Client: The target is a DUF3102 domain-containing protein from Terriglobia.

Target sequence: MNLIANRCSAAAAETLRDIRDNKRYRALGLTWEEFCQHQGISRGYADRILRWLEELGPSYFKLNSFTRISATEYRKIASAVTEDGLTYAGETIALESGNAPKLAGALDALRREQAALQPPADPVEQGLSKADRGVQAAFVEFQRLLAMNLDEEGRLKLVRNIEAGRDLLEQMRLSAAL

Starting binder: MTSEELRQAFKMALYMLQEKYGPNLDDNINEVMERPEVKELYDSASEEELNEFHDILDKVIESGR

Predicted starting complex, target first:
Amino acid sequence: MNLIANRCSAAAAETLRDIRDNKRYRALGLTWEEFCQHQGISRGYADRILRWLEELGPSYFKLNSFTRISATEYRKIASAVTEDGLTYAGETIALESGNAPKLAGALDALRREQAALQPPADPVEQGLSKADRGVQAAFVEFQRLLAMNLDEEGRLKLVRNIEAGRDLLEQMRLSAAL
Amino acid sequence: MTSEELRQAFKMALYMLQEKYGPNLDDNINEVMERPEVKELYDSASEEELNEFHDILDKVIESGR
């Protein structure tokens, strides 16, 4: 079974599913995690592969092997993918290595069309998503600053910024509770 | 640790690792999954919480694309 650290073939994913679902790793005296380690992958990566195979099918792995496509992107275009290939503009392009440039071009065109036709996101969900990214970015920067060798003045400024953020968030929490 | 606390810890860990790896996070997923700050959380999670982990991981990877 050929499991590449950054990519997995459809055949490898299907083999991994068979081994996990039928507990074939037990015949080797291994746990599932031990089996994954012997294959040179983490349990988490293996679990991710099997989640994608169950949700998206082998066509995801085939398309991803010829062009880069995230699981999120694939979900948006999955209706255009069949066992015969990727359908675009009335043409079905087989999922084969010889079609990689054509598949990439069709995928780029589908991306643009999907973006142009996408309805407006729910304003509340959009706002919450934006706020979450902003909060996480701030936490990342505070962690970076905490890892620096700051002098006392720098540490004091950092603490003041953290305390101000905490206080503002508490005020917003109290306002939302009204 | 509650499930909500675990979910926030996953987000923190993965966004910090996205800062380190940038667009290469998905290419380095085996290394990412073996980092102590991720593995400890992953190994402690229920099946439902692991589903949330993978949803968050997909979002973090997409945001760094």
């Amino acid at each position: 079974m050929n499991l590449i650290a950054n990519r997995c073939s459809a055949a490898a994913a299907e083999t991994l599913r068979d081994i996990r679902d039928n507990k074939r790793y037990r015949a080797l005296g291994l746990t599932w995690e031990e089996f994954c380690q012997h294959q040179g992958i983490s349990r988490g990566y293996a679990d991710r592969i099997l989640r994608w195979l169950e949700e998206l099918g082998p066509s995801y792995f085939k398309l991803n092997s010829f062009t880069r496509i995230s699981a999120t992107e694939y979900r948006k275009i999955a209706s255009a993918v069949t066992e015969d290939g990727l359908t675009y503009a009335g043409e079905t392009i087989a999922l084969e290595s010889g079609n990689a440039p054509k598949l990439a071009g069709a995928l780029d065109a589908l991306r643009r069309e999907q973006a142009a036709l996408q309805p407006p996101a729910d304003p509340v969900e959009q706002g919450l998503s934006k706020a979450d990214r902003g909060v996480q970015a701030a936490f990342v920067e505070f962690q970076r600053l905490l890892a620096m060798n700051l002098d006392e003045e720098g540490r004091l400024k950092l603490v003041r910024n953290i305390e101000a953020g905490r206080d503002l968030l508490e005020q917003m929490r109290l306002s939302a509770a009204l | 640790m509650t499930s909500e606390e675990l979910r926030q810890a996953f987000k923190m860990a993965l966004y910090m690792l996205q800062e380190k790896y940038g667009p290469n996070l998905d290419d380095n997923i085996n290394e990412v999954m073996e980092r102590p700050e991720v593995k400890e959380l992953y190994d402690s999670a229920s099946e439902e919480e692991l589903n949330e982990f993978h949803d968050i991981l997909d979002k973090v990877i997409e945001s760094g694309r």

Consultant: The structures and outcomes I describe are a model's predictions, and none has been measured.

Client: Is the L50S variant expected to keep, gain or lose binding?

Consultant: It is likely to gain binding. In the binder's fourth helix, L50 only grazes target R43, and serine makes no lasting contact. Elsewhere, binder H54 gains hydrogen bonds to target R48, and binder N30 gains one to the target's G40 backbone, so the benefit may be indirect. This becomes the template, the best design so far, on which further edits are made.

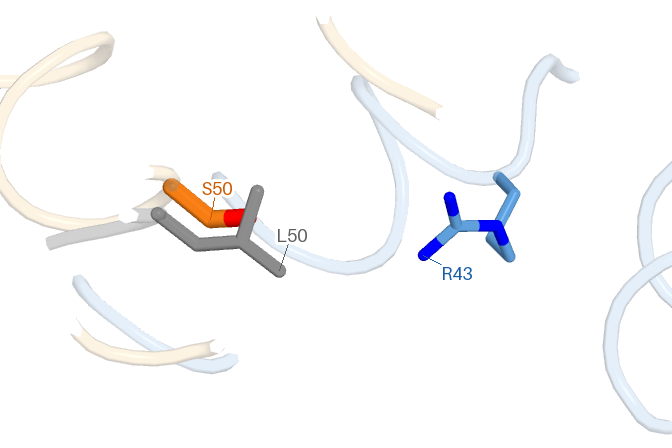
L50S near target R43, with the old side chain gray, the new one orange and target residues blue. Throughout, dashed lines are the polar contacts of just the one model drawn; only those that persist from model to model count as bonds in the text.

Client: With N51A, would the binder hold the target more firmly?

Consultant: No, the predicted hold is about as firm as before. Both side chains merely brush target R51, so there seems little to lose. Binder R65 gains a salt bridge with target E73, but the template stays.

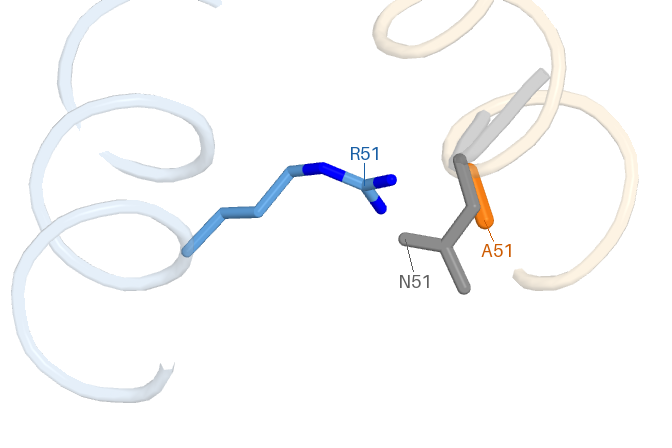
N51A beside target R51.

Client: Does D43S damage the interface?

Consultant: No, binding likely holds. In the binder's third helix, D43 pairs with target R43 but sits near the like-charged target E33. Serine gives up both the attraction and the repulsion and hydrogen-bonds to E33, perhaps an even trade. The template keeps D43.

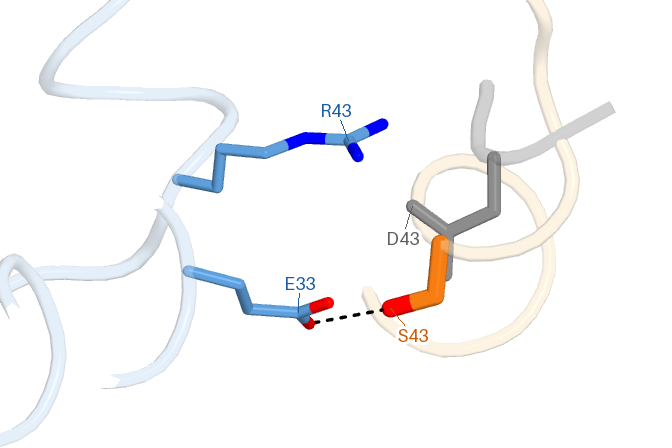
D43S with target E33 and R43.

Client: What is the expected effect of K11A/M33F?

Consultant: It is expected to enhance binding. Alanine in the first helix gives up K11's salt bridge with target D132 and its packing on target Q136. In the second helix, M33 rests on target G44, while phenylalanine also reaches target Y45. A flat ring plausibly suits the surface that glycine leaves open, though neither edit is tested alone. Both enter the template.

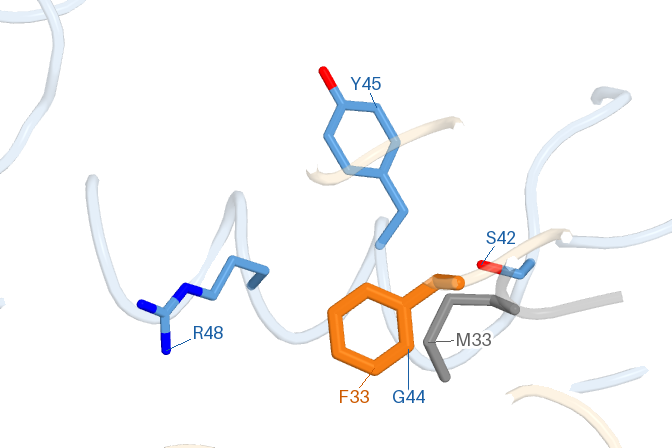
M33F with target S42, G44, Y45 and R48.

Client: Would you expect M12F to loosen the binder's hold?

Consultant: No, the predicted hold is essentially unchanged. Either side chain packs from the first helix onto target V140, so the ring apparently adds little. M12 stays.

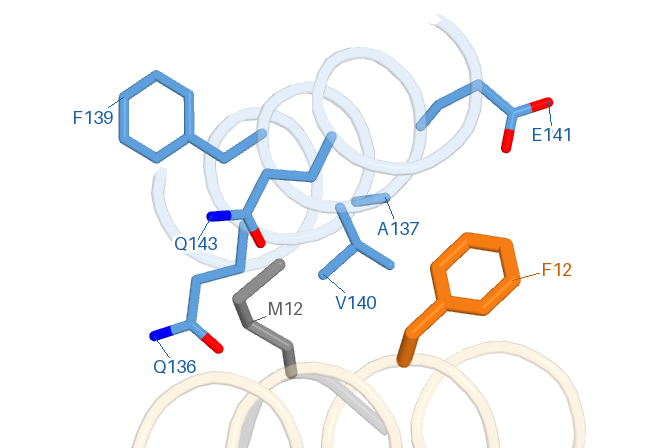
M12F among target residues including F139, V140 and Q143.

Client: Is N28H/F33M a gain-of-affinity change?

Consultant: No, it sharply reduces predicted affinity. Binder position 28 has no stable target contact with either residue. Methionine at 33 retains target G44 but loses target Y45. That fits a role for the ring, although N28H may contribute to the drop. The template stands.

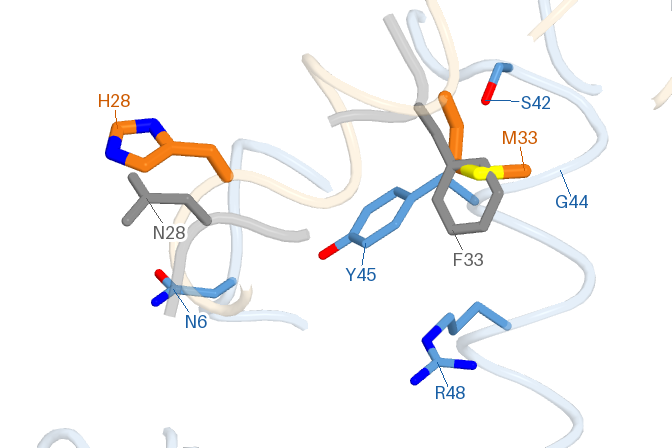
F33M and N28H, with target N6, G44, Y45 and R48.

Client: Should M12F/M16F/Y42D keep, gain or lose binding?

Consultant: It is likely to lose a great deal. Both phenylalanines pack on target V140, and F12 also meets target Q143. In the third helix, Y42 lies across target R43, G44 and D47 and hydrogen-bonds to D47. Aspartate gains a salt bridge with R43 and a bond to the G44 backbone, but sacrifices that packing and brings negative charge near D47. I suspect Y42D, since M12F alone is neutral, but cannot exclude M16F. None is kept.

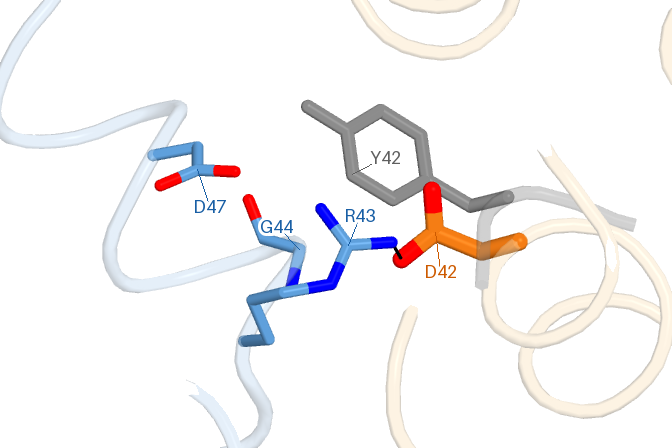
Y42D with target R43, G44 and D47.

Client: Would D27G/H54F/D55E give a firmer hold?

Consultant: No, the modelled hold is far weaker. Binder position 27 is marginal to the interface either way, though glycine can destabilize a helix. In the fourth helix, F54 preserves histidine's packing on target D47, R48 and R51 but loses its hydrogen bonds to R48. The longer E55 loses D55's salt bridge with target R51. Either polar loss could matter, and the template is unchanged.

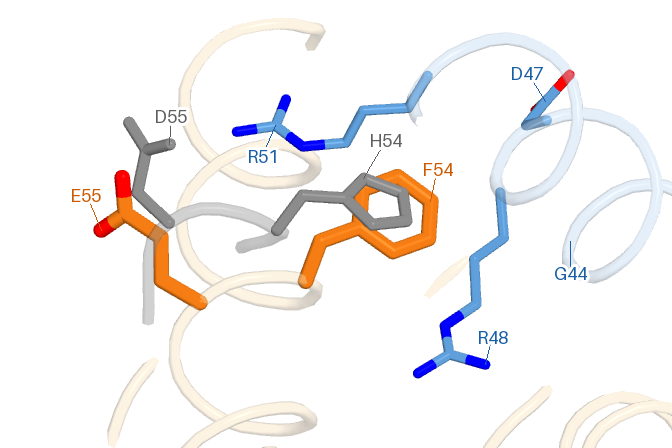
H54F and D55E with target G44, D47, R48 and R51.

Client: Does Q18L/D26E/H54Q harm the interface?

Consultant: No, it likely benefits binding. Binder position 18 only skims target R133, before and after. E26 retains aspartate's hydrogen bonds to target T72, though not its packing on target S70. Q54 keeps the bonds to target R48 and adds one to the target's G44 backbone. A flexible amide that both donates and accepts hydrogen bonds may suit this spot, but the credit cannot be divided. All three join the template.

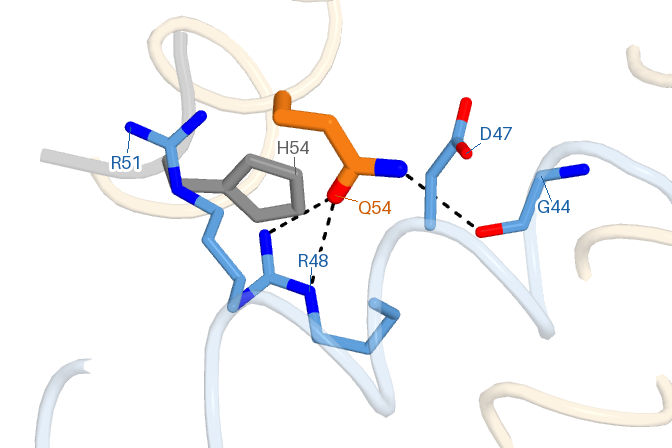
H54Q with target G44, D47, R48 and R51.

Client: What should D43Y/D55E/G64Q do to binding?

Consultant: It is expected to diminish binding greatly. Y43 still packs on target E33, now without a like charge, and Q64, near the binder's end, just reaches target R133. E55 again fails to form the salt bridge with target R51, while binder R65 comes close to the like-charged target R75. The repeated loss makes D55E a suspect, without isolating it. The template stays.

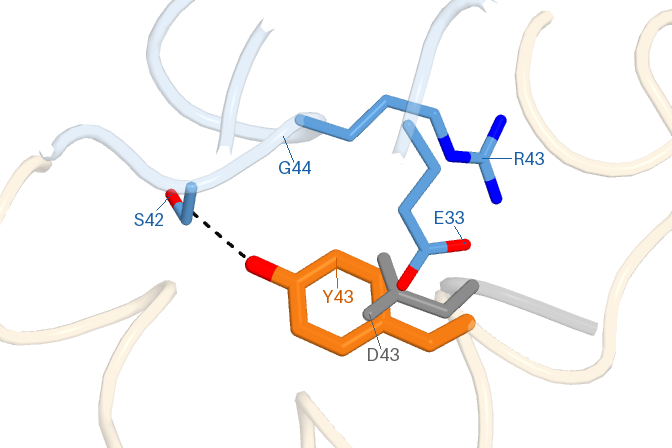
D43Y with target E33, S42, R43 and G44.

Client: Would N30D/Q54E loosen the hold?

Consultant: Yes, it is predicted to loosen considerably. Binder position 30 packs on target Y45 with either residue. E54 forms a salt bridge with target R48 but loses the bond to the target's G44 backbone. Glutamate lacks glutamine's hydrogen-bond donor and may be repelled by target D47, though the new charge at 30 could also hurt. Neither is kept.

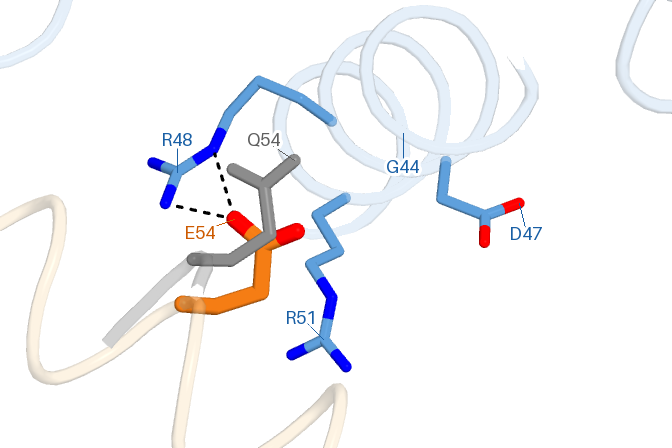
Q54E with target G44, D47, R48 and R51.

Client: On the current template, is M12F a gain-of-affinity substitution?

Consultant: No, predicted affinity is again about the same. The ring stays on target V140 and trades a contact with target R144 for one with target E141. This site seems content with either hydrophobic side chain, and M12 remains.

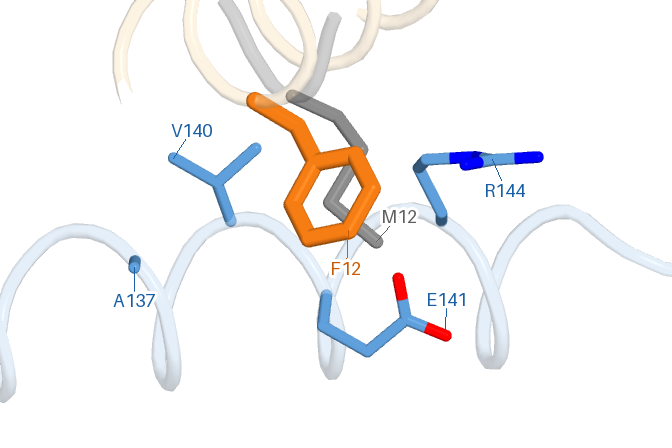
M12F with target A137, V140, E141 and R144.

Client: Is I29Y/E34Q/A45I expected to keep, gain or lose binding?

Consultant: It is likely to lose heavily, and the model finds no reliable placement for this binder. In the template, I29 packs on target Y45 and R48, E34 hydrogen-bonds to the target's S42 backbone, and the backbone of loop residue A45 bonds to target R43. Bulkier residues might crowd the interface, and glutamine might weaken the S42 bond, but there are no trustworthy new contacts to check. The template stands.

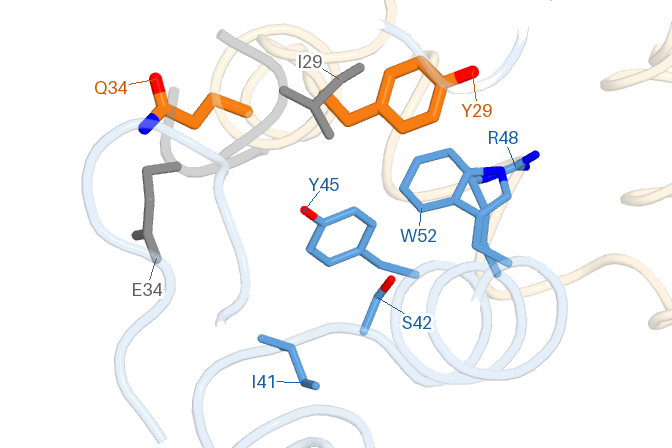
I29Y and E34Q with target S42, Y45, R48 and W52.

Client: With F33H/L57Q/R65M, would the binder hold on more firmly?

Consultant: No, about as firmly, by prediction. H33 covers target G44 and Y45 as phenylalanine does, supporting the idea that a flat ring suits this site. Q57 loses most of leucine's packing on target R48, and M65 rests on target T72 as arginine does. The edits could offset one another, and none is carried forward.

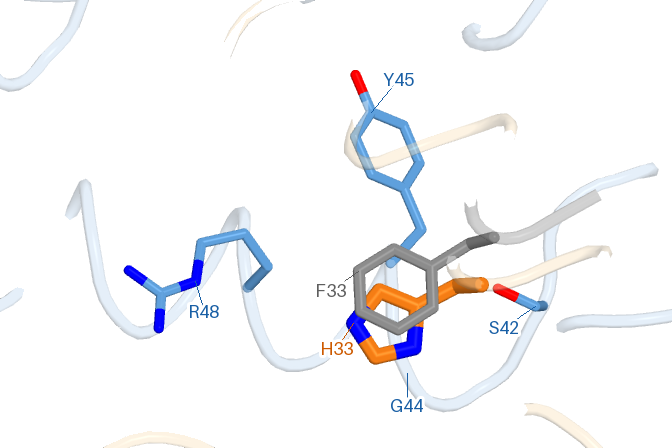
F33H with target S42, G44, Y45 and R48.

Client: Does E26V/E34L damage the interface?

Consultant: Yes, binding likely suffers badly, and the binder's position becomes too uncertain to read contacts from. In the template's second helix, E26 hydrogen-bonds to target T72 and E34 to the target's S42 backbone. Valine and leucine side chains cannot make such bonds, which may explain the loss. Both glutamates stay.

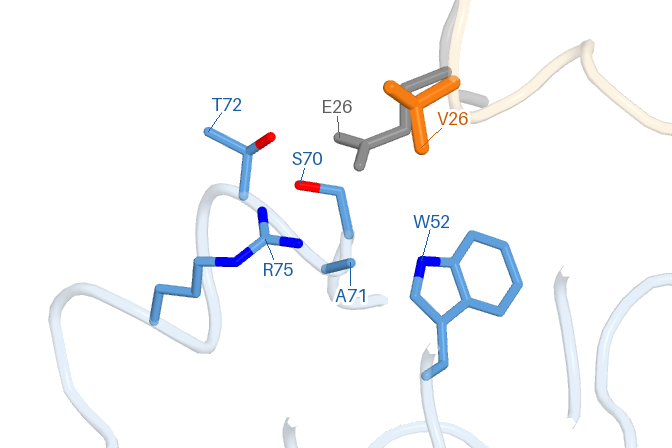
E26V, with the variant laid onto the template's pose, near target S70, T72 and R75.

Client: What is the expected effect of D55P?

Consultant: It is expected to diminish binding severely. Proline packs on target R51 but cannot form aspartate's salt bridge, and it may distort the binder's fourth helix. Every replacement tried at 55 loses that bridge and appears in a much poorer design, which suggests the pairing matters. D55 stays.

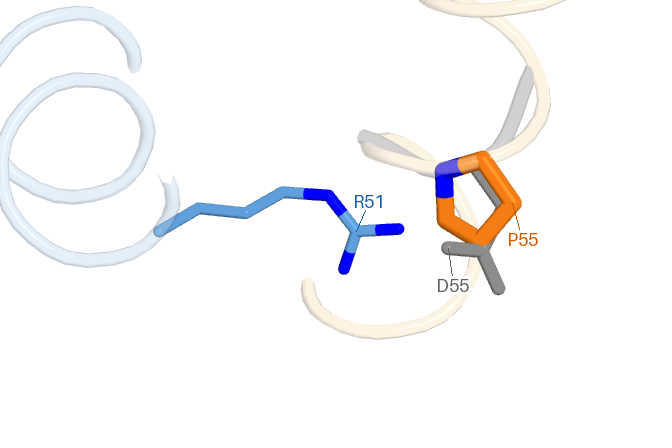
D55P beside target R51, with the old binder laid onto the new pose.

Client: Which design is best overall?

Consultant: The template carrying K11A/Q18L/D26E/M33F/L50S/H54Q. It is predicted to bind far better than the starting binder, with a confidently modelled interface.

Final sequence: MTSEELRQAFAMALYMLLEKYGPNLEDNINEVFERPEVKELYDSASEEESNEFQDILDKVIESGR

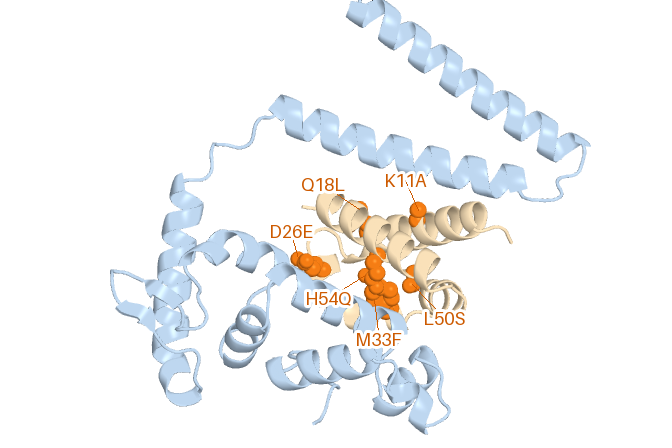
The final complex, target pale blue and binder pale orange, with side chains that differ from the start as orange spheres.

Client: What does this target want from a binder?

Consultant: The predictions favor a close fit along the target's stretch from S42 to R51. They favor a flat ring at binder 33 over target G44 and Y45, with binder I29 packing alongside, and tyrosine at binder 42 across target R43, G44 and D47.

In the fourth helix, they favor a neutral hydrogen-bonding residue at 54, with glutamine bridging target G44 and R48. Binder D55 pairs with target R51, and binder D58 with both R48 and R51. Serine is preferred to leucine at binder 50, where it hydrogen-bonds to target R43 in the final design.

At the edges, glutamates at binder 26 and 34 bond to target T72 and S42, while methionine or phenylalanine at binder 12 covers target V140.

The predictions argue against proline or glutamate at 55, phenylalanine or glutamate at 54, aspartate at 42, methionine at 33, extra bulk at 29 and 45, and hydrophobic residues at 26 and 34. Apart from D55P, those cautions come from combined edits, so each is tentative. Even on this arginine-rich surface, a new salt bridge is no assurance of better predicted binding when it displaces packing or a hydrogen bond.